# Fitting a helical minibinder to a zinc-ribbon protein

The starting design is a helical minibinder of 70 residues, set against a zinc-ribbon domain-containing protein from Eubacteriales. All structures and binding outcomes here come from computation, not measurement.

Target sequence: MAFTHKTARYKVIADSGGNRYSFFCDITGALLHTTDPIQAETQEQELETAWEDARKYFNRCHKCGKWVSNAMYNADVAECVECAPWEDPPRYCSHCGKEITSAEIFCPRCGKRLQYGGEGL

Starting binder: SARRLLRRAARYRRHFSPEIRRILARLTREITAEAIAELRRAVREDKGMSARIRAFLEELVAVLERELAQ

Predicted complex (target, then binder):
């Protein structure tokens, strides 16, 4: 699997009608798209054509340059979830698992500080 | 790899029910079709799960299924 910021990571698959290109989320490795066979004069041209076909399934992180699935993208700030984790309130205490139903700073069961975003990861 | 993704999932434990946390712990020790199916079911059945967390776990399930099939 090849990684580059110009495209998402990809695999070339030889097929009787030409090479096919599979593109993967740079964070999760999830397969997001496989092209139909492509015929072009050079493998560089094949990749360019393949990426044009695949790009719509990806989001570019404006901070680190990775190409990621919709699931790994924080659209609020145009960054991947590793650069900008979601800041949604916790549903559960990270330590003991107690369900959190109101805006608490400390878990009412175990007393540990609740995590409200990426810094507590 | 699926193991790296499972380790990264720990960053989001504050969003996972105790059931889902237990299934993820089992998957971290051993990736099996049974545990993946349990995760898929638990994600489907969690009515309070946000769309963002649901999408993350669905992608994790897809990656695990693909890795198991190889």
């Amino acid at each position: 699997m090849a990684f580059t910021h110009k495209t998402a990571r990809y695999k070339v698959i030889a097929d009787s009608g030409g090479n096919r290109y599979s593109f993967f989320c740079d964070i999760t490795g999830a397969l997001l798209h496989t092209t139909d066979p492509i015929q072009a004069e050079t493998q560089e041209q094949e990749l360019e054509t393949a990426w044009e076909d695949a790009r719509k399934y990806f989001n570019r992180c404006h901070k680190c340059g990775k190409w990621v699935s919709n699931a790994m993208y924080n659209a609020d700030v145009a960054e991947c979830v590793e650069c900008a984790p979601w800041e949604d309130p916790p549903r559960y205490c990270s330590h003991c698992g107690k369900e959190i139903t109101s805006a608490e700073i400390f878990c009412p069961r175990c007393g540990k500080r609740l995590q409200y975003g990426g810094e507590g990861l | 790899s699926a193991r790296r993704l499972l380790r990264r999932a720990a960053r989001y434990r504050r969003h996972f029910s105790p059931e889902i946390r237990r299934i993820l712990a089992r998957l971290t020790r051993e990736i099996t079709a049974e545990a993946i199916a349990e995760l898929r079911r638990a994600v489907r059945e969690d009515k309070g799960m946000s769309a963002r967390i649901r999408a993350f776990l669905e992608e994790l399930v897809a990656v695990l299924e693909r890795e198991l099939a190889q």

The binder rests mostly on target loops. Helix 1 runs past the target's Glu82 and Trp86, and its Arg14 makes backbone-to-backbone hydrogen bonds with target Arg91 and Tyr92. Helix 2 meets the target around Tyr92 to Ser94, while helix 4 stretches from target Trp86 across to Thr28, Ala30 and Leu31.

Each step makes substitutions in the parent sequence, the best design so far, and only an improvement is carried forward.

## Around target Trp86 and along helix 4

Step 1 is H15R+I53F. Binder His15 rests against target Asp88, and binder Ile53 against target Trp86. Would this pair be worth keeping for predicted binding?

Result: No, predicted binding declines. Arg15 adds contacts with target Pro90 and the Pro89 backbone, while Phe53 touches both Trp86 and Asp88 on the target. These added contacts do not explain the decline.

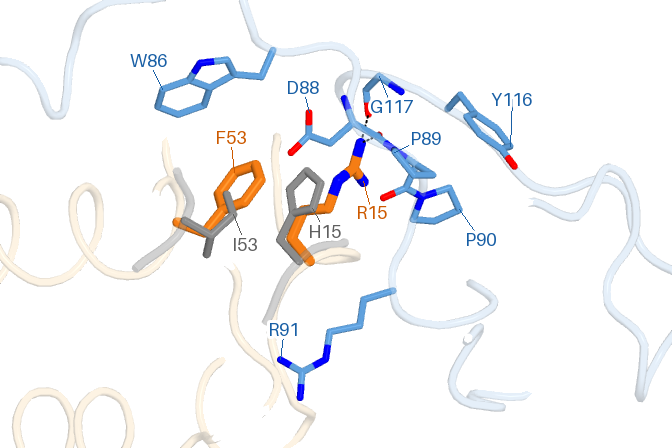
H15R+I53F near target Trp86, Asp88 and Pro90, with old side chains in gray, new ones in orange and target residues in blue. Throughout, dashed lines are the polar contacts of just the one model drawn; the text goes by what most predictions agree on, which may be fewer bonds.

Step 2 is R21A+R52F. Binder Arg21 hydrogen-bonds to the target backbone at Cys93 and Ser94. Binder Arg52 lies against target Trp86 and forms salt bridges with Asp76 and Asp88. Claim: this variant is a better predicted binder than the parent sequence. Agree or disagree?

Result: Disagree; it is predicted to bind far worse. The binder can no longer be placed reliably on the target. One or both arginines probably anchor it, since neither replacement side chain can make their polar bonds.

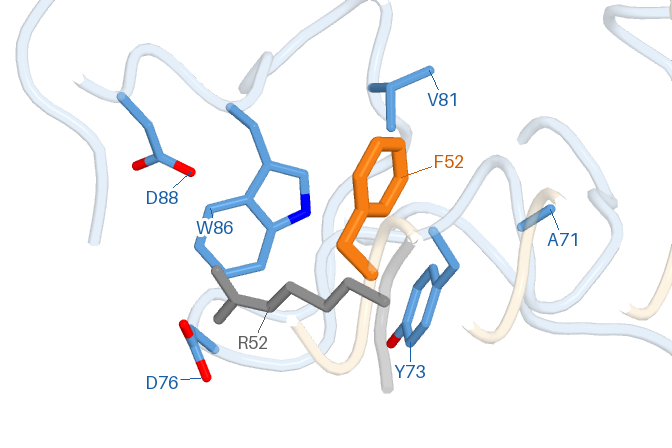
R52F beside target Asp76, Trp86 and Asp88.

Step 3 is A62F+R66Q, toward the end of helix 4. Binder Ala62 has no lasting contact, and binder Arg66 leans on target Leu31. Is the target predicted to be bound less tightly?

Result: No, it is predicted to be bound more tightly, and this becomes the parent sequence. Phe62 covers target Ala30 and Leu31, and Gln66 hydrogen-bonds to the target backbone at Gly29 and Leu31. The gain could come from nonpolar packing, the amide's bonds or both.

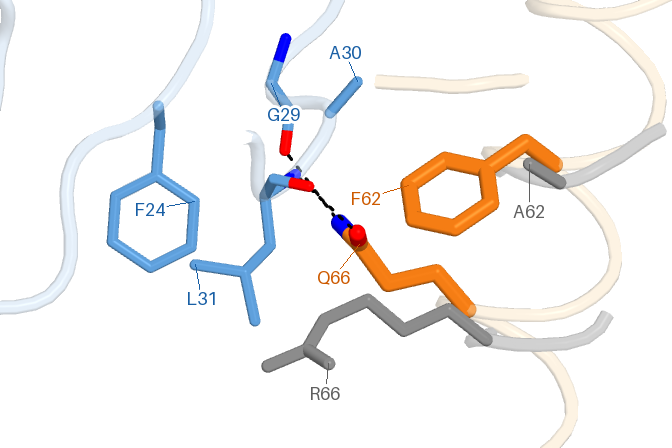
A62F+R66Q with target Gly29, Ala30 and Leu31.

## Helix 1, from target Glu82 to Gln115

Step 4 is R8L+L57F. Binder Arg8 forms a salt bridge with target Glu82, while binder Leu57 has no consistent target contact. What would you expect from this pair?

Result: Much weaker binding is expected. Leu8 settles against target Val81 and Glu82, and Phe57 finds no partner on the target. Binder Phe62 and Val63 each lose some packing, so the larger ring at position 57 may be shifting helix 4, though this step alone cannot separate the substitutions.

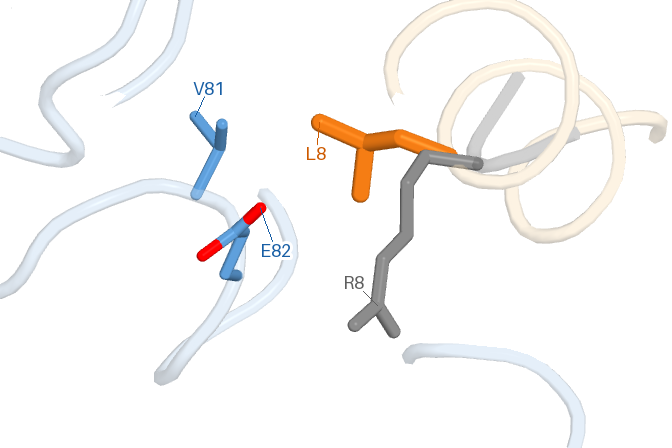
R8L next to target Val81 and Glu82.

Step 5 is R11H+M49Y. Binder Arg11 sits against target Pro85, and binder Met49 grazes target Arg91. Is this variant predicted to bind less well than the parent sequence?

Result: Yes, far weaker binding is predicted. His11 bonds to the target's Glu119 backbone and touches its Gly120 and Leu121, while Tyr49 stays peripheral. Binder Arg14, Val63 and Gln66 all lose contacts, which suggests that the new arrangement costs some fit elsewhere.

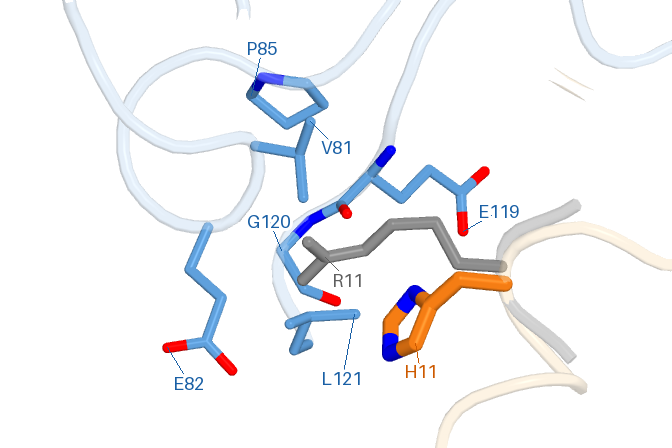
R11H among target Pro85, Glu119, Gly120 and Leu121.

Step 6 is R14D+S50V. Besides its backbone pairing, binder Arg14 bonds to the target backbone at Trp86, Asp88 and Gly117. Binder Ser50 just brushes target Asp88. What does the pair do to computed affinity?

Result: It lowers computed affinity. Asp14 keeps the pairing but exchanges those other bonds for ones to target Ser94 and Gln115, and Val50 makes only glancing contact. A carboxylate cannot donate hydrogen bonds to backbone carbonyls, and its charge may be unwelcome near target Asp88.

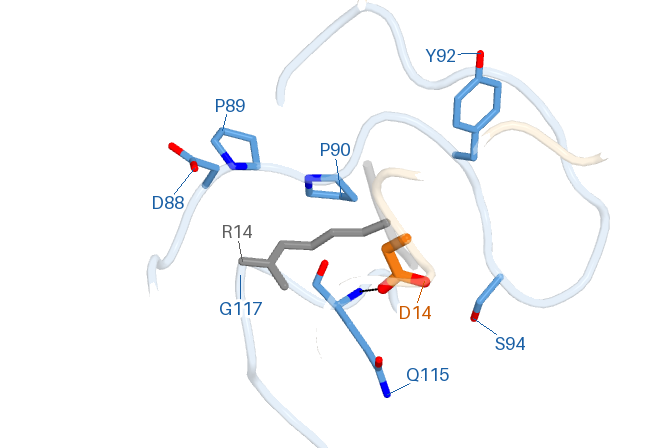
R14D with target Asp88, Ser94, Gln115 and Gly117.

Step 7 is A2I+R8L. Binder Ala2 makes no regular contact, and binder Arg8 still has its salt bridge to target Glu82. If adopted, would these substitutions be worth keeping?

Result: Yes, predicted binding improves, and both join the parent sequence. Ile2 stays clear of the target and Leu8 lies against target Glu82. Binder Tyr12 gains contact with target Pro85 and a bond to the Val81 backbone, so leucine may let helix 1 seat better. Since R8L also appeared in step 4, L57F is the likelier cause of that loss.

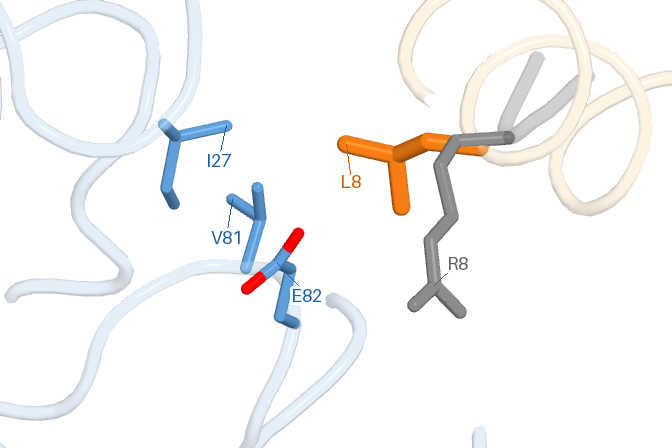
R8L alongside target Ile27, Val81 and Glu82.

Step 8 is R11Y+S17L. Binder Arg11 now only skims target Glu82, Pro85 and Leu121, while binder Ser17 touches target Tyr92. Claim: this variant is predicted to bind better. Agree or disagree?

Result: Disagree; modelled binding is worse. Tyr11 spreads over target Pro85, Gly117, Gly118 and Leu121, and Leu17 adds target Arg91. However, binder Leu8 loses its packing, and binder Tyr12 and Arg13 lose hydrogen bonds. The new side chains may be nudging helix 1 out of place.

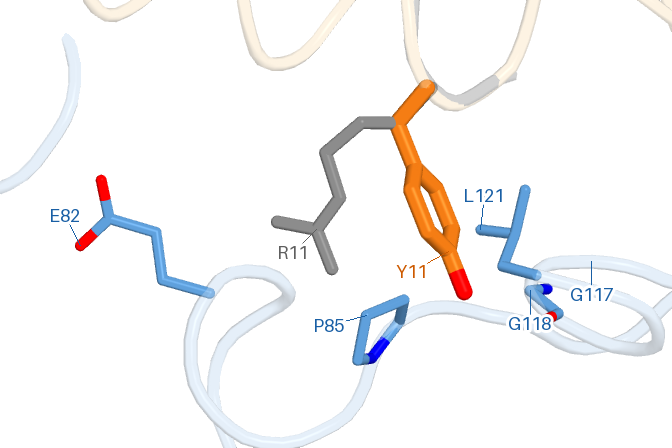
R11Y near target Pro85, Gly117, Gly118 and Leu121.

## The binder's loops and the target's Arg91–Tyr92 stretch

Step 9 is G48E+M49Y. The backbone of binder Gly48 hydrogen-bonds to target Arg91, which binder Met49 touches lightly. Is the target expected to be bound less tightly afterward?

Result: No, it is predicted to be bound about equally tightly, so the parent sequence stays. Glu48 forms a salt bridge with target Arg91 but also approaches target Glu99, and the attraction and repulsion may cancel. Tyr49 remains at the fringe.

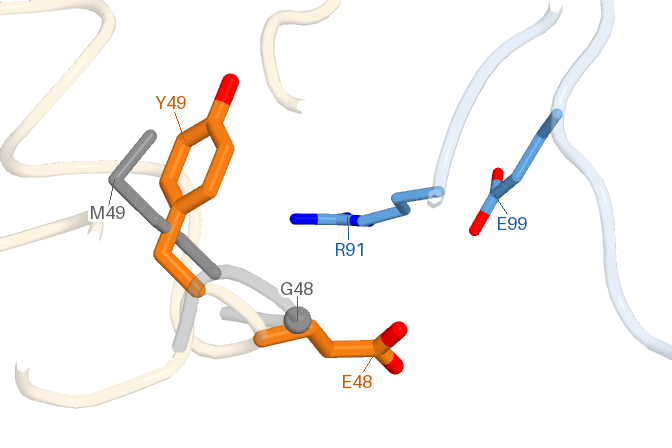
G48E+M49Y beside target Arg91 and Glu99.

Step 10 is F16V+A55R. Binder Phe16 scarcely meets target Tyr92, and binder Ala55 sits against target Ala71. What would you expect here?

Result: Weaker binding is expected. Both new residues keep the same partners, but binder Arg21 loses its bond to target Cys93 and its packing against Ser94. Phe16 may support the turn into helix 2, or arginine may be too large at position 55.

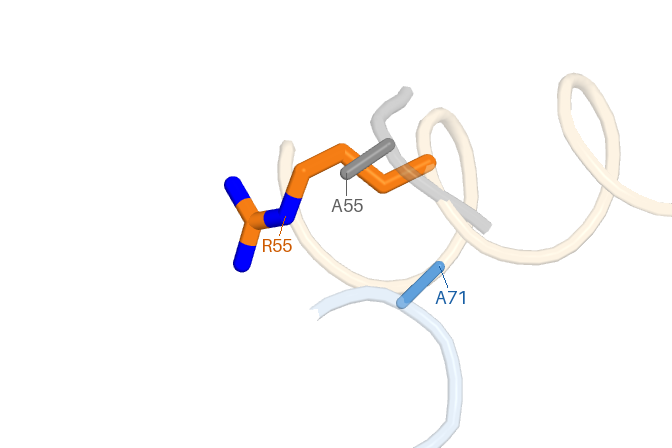
A55R opposite target Ala71.

Step 11 is R14H+F62D. Binder Arg14 bonds to the target backbone at Trp86 and Gly117 and lies against Pro90 and Gln115. Binder Phe62 touches target Ala30. Is this variant predicted to bind less well?

Result: No; it is predicted to bind better, and it becomes the parent sequence. His14 gives up the bond to target Trp86 but keeps the backbone pairing, the packing and the bond to Gly117, and adds a hydrogen bond to target Gln115. Asp62 has no stable contact, while binder Leu5 and Arg11 gain contacts with target Ile27 and Gln115, respectively. A compact hydrogen-bond donor may suit position 14, though either substitution could be responsible.

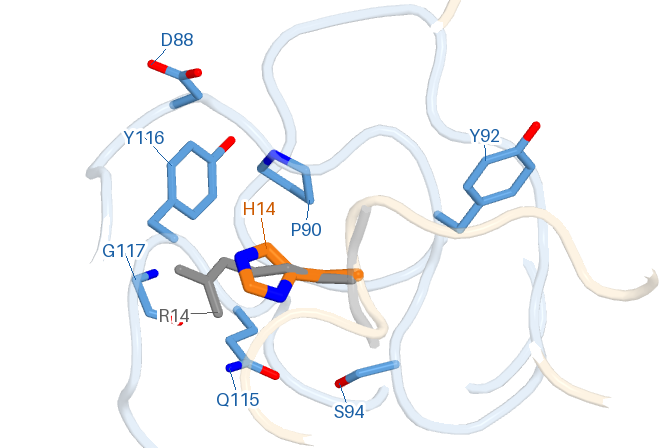
R14H amid target Pro90, Tyr92, Gln115 and Gly117.

## The target-facing sides of helices 4 and 1

Step 12 is F56I+E59D. Binder Phe56 spans target Met72 and Trp86. Binder Glu59 hydrogen-bonds to target Thr28 and Ser69 and lies along Ala30, Ala71 and Met72. What does this pair do to predicted affinity?

Result: It lowers predicted affinity sharply. Ile56 loses target Trp86, and Asp59 retains only target Ser69 and Ala71. Helix 1 sheds contacts too. Hydrophobicity and charge are preserved, so the likely problem is shorter reach.

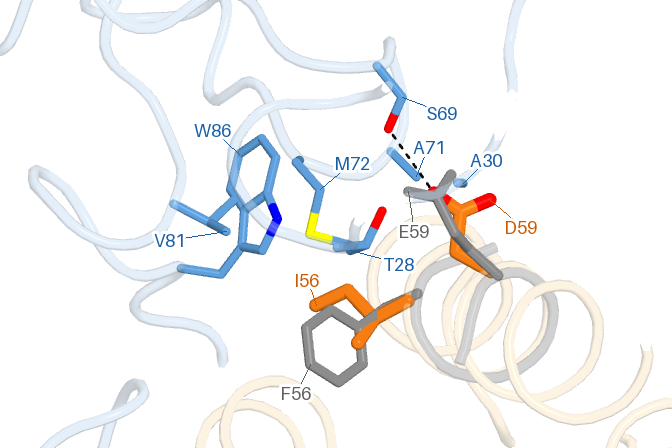
F56I+E59D with target Thr28, Ser69, Met72 and Trp86.

Step 13 is R4T+Y12S. Binder Arg4 forms a salt bridge with target Glu82, close to the like-charged target Lys66. Binder Tyr12 covers target Pro85 and Trp86 and bonds to the Val81 backbone. Would this pair be worth keeping?

Result: No, computed binding declines steeply. Thr4 hardly reaches target Glu82, and Ser12 only grazes target Trp86. Losing the aromatic ring is plausibly costly, and losing the positive charge may add to it.

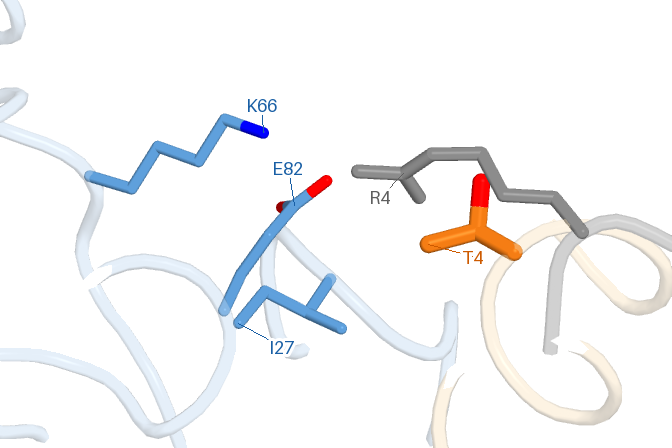
R4T near target Ile27, Lys66 and Glu82.

Step 14 is L8E+G48E. Binder Leu8 rests on target Glu82, and binder Gly48 is in faint contact with target Arg91. Claim: this variant is a better predicted binder. Agree or disagree?

Result: Disagree; it is predicted to bind much worse. Glu8 lands beside target Glu82, and Glu48 beside target Glu99, this time without a salt bridge. Repulsion is the likely cause, and the neutral outcome of step 9 points more toward position 8.

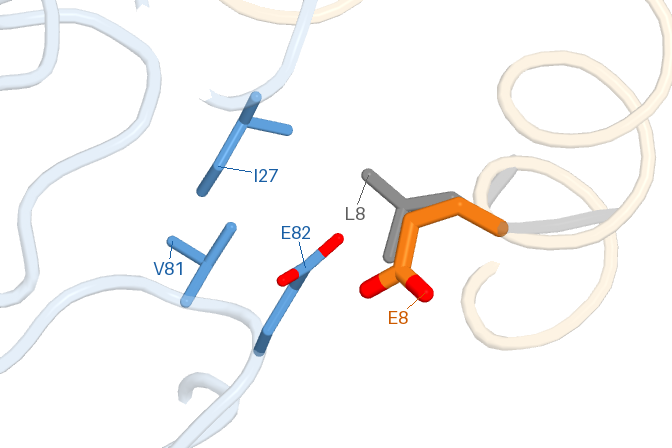
L8E facing target Val81 and Glu82.

Step 15 is R11Q+V63I. Binder Arg11 bonds to the target's Glu82 backbone and, through its own backbone, to target Gln115. Binder Val63 touches target Thr28 and Ala30. Is the target predicted to be bound less tightly?

Result: No, modelled binding is about as tight, and the parent sequence is retained. Gln11 only brushes target Gln115 and Leu121, while Ile63 keeps valine's partners. The hydrogen bonds at position 11 appear dispensable.

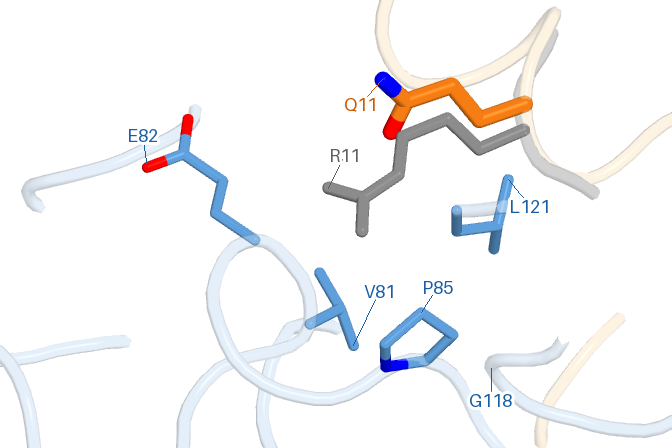
R11Q with target Glu82, Pro85 and Leu121.

Step 16 is R11N+H15W. Binder Arg11 has those same bonds to target Glu82 and Gln115, and binder His15 rests on target Asp88. What would you expect from this combination?

Result: Far weaker binding is expected. Asn11 keeps the bond to target Gln115 and touches Leu121. Trp15 covers target Trp86, Asp88 and Pro90 and bonds to the nearby backbone. The contacts do not account for the drop, though step 1 also paired a larger residue 15 with a predicted loss.

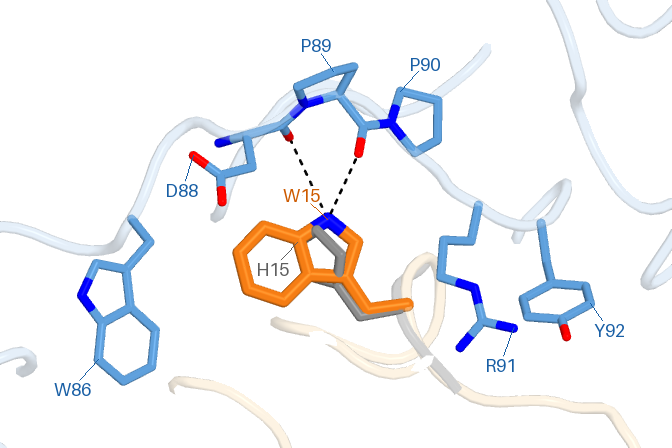
H15W against target Trp86, Asp88, Pro89 and Pro90.

## The start of helix 1

Step 17 is R4K+L5V. Binder Arg4 pairs with target Glu82 near Lys66, and binder Leu5 touches target Ile27 and Thr28. What do these substitutions do to computed affinity?

Result: Nothing meaningful; computed affinity holds steady, and neither is kept. Lys4 stays near target Lys66 without the salt bridge, and Val5 touches only target Thr28. Neither lost contact seems essential.

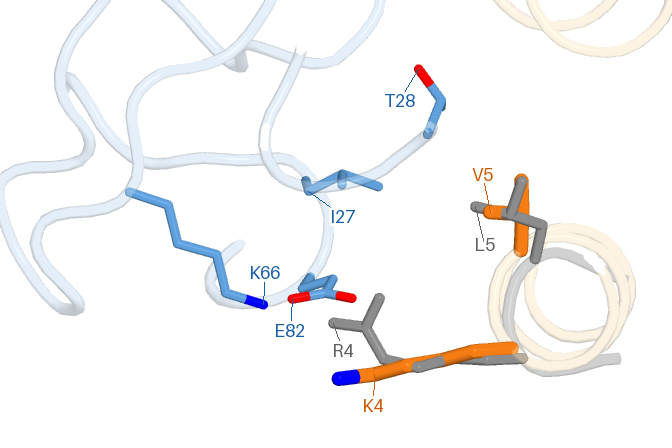
R4K+L5V beside target Ile27, Thr28, Lys66 and Glu82.

Step 18 is R4A+S17Y. Binder Arg4 again starts paired with target Glu82, and binder Ser17 sits against target Tyr92. Is weaker binding predicted for this variant?

Result: Yes, weaker binding is predicted. Ala4 loses touch with the target, Tyr17 stays on target Tyr92, and binder Arg13 loses its bond to target Ser94. That bond also disappears in step 8, so bulk at position 17 may be unhelpful, though the lost charge could matter too.

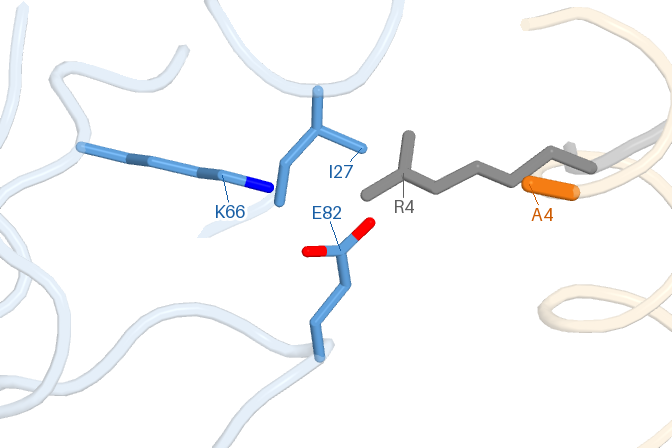
R4A with target Ile27, Lys66 and Glu82.

## The whole interface

The best design comes from step 11 and carries A2I+R8L+R14H+A62D+R66Q relative to the start. It is predicted to bind far better than the starting design, with a confidently modelled interface.

Final binder: SIRRLLRLAARYRHHFSPEIRRILARLTREITAEAIAELRRAVREDKGMSARIRAFLEELVDVLEQELAQ

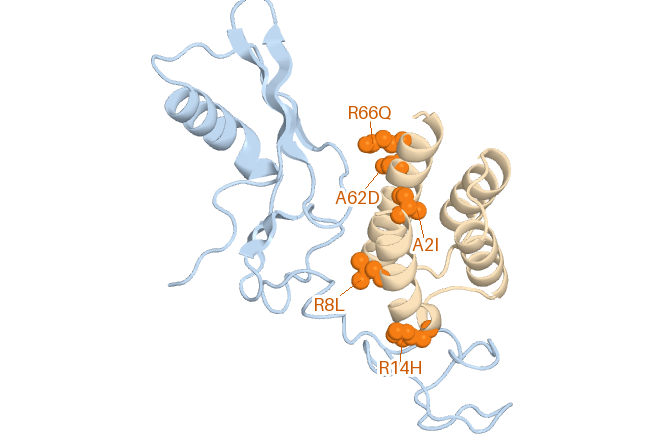
The final complex, with the target in pale blue, the binder in pale orange and side chains that differ from the start as orange spheres.

Because the substitutions come in pairs, preferences at single positions remain inferences. On helix 1, the predictions favor leucine at position 8 beside target Glu82, and tyrosine at 12 over target Pro85 and Trp86. At 14 they favor a hydrogen-bond donor such as histidine, with its backbone paired to target Arg91 and Tyr92.

They also favor keeping binder Arg21 for the target backbone at Cys93 and Ser94, and binder Arg52 for target Asp76 and Asp88. Helix 4 appears to need reach: an aromatic ring at 56 spanning target Met72 and Trp86, and glutamate at 59 linking target Thr28 and Ser69. Binder positions 5 and 63 tolerate similar aliphatic residues, while 2, 62 and 66 end up without consistent target contacts.

The predictions disfavor acids at binder positions 8 and 14, shorter side chains at 12, 56 and 59, and extra bulk at 15, 17 and probably 57. They favor preserving the fit of the whole interface over adding contacts at one spot.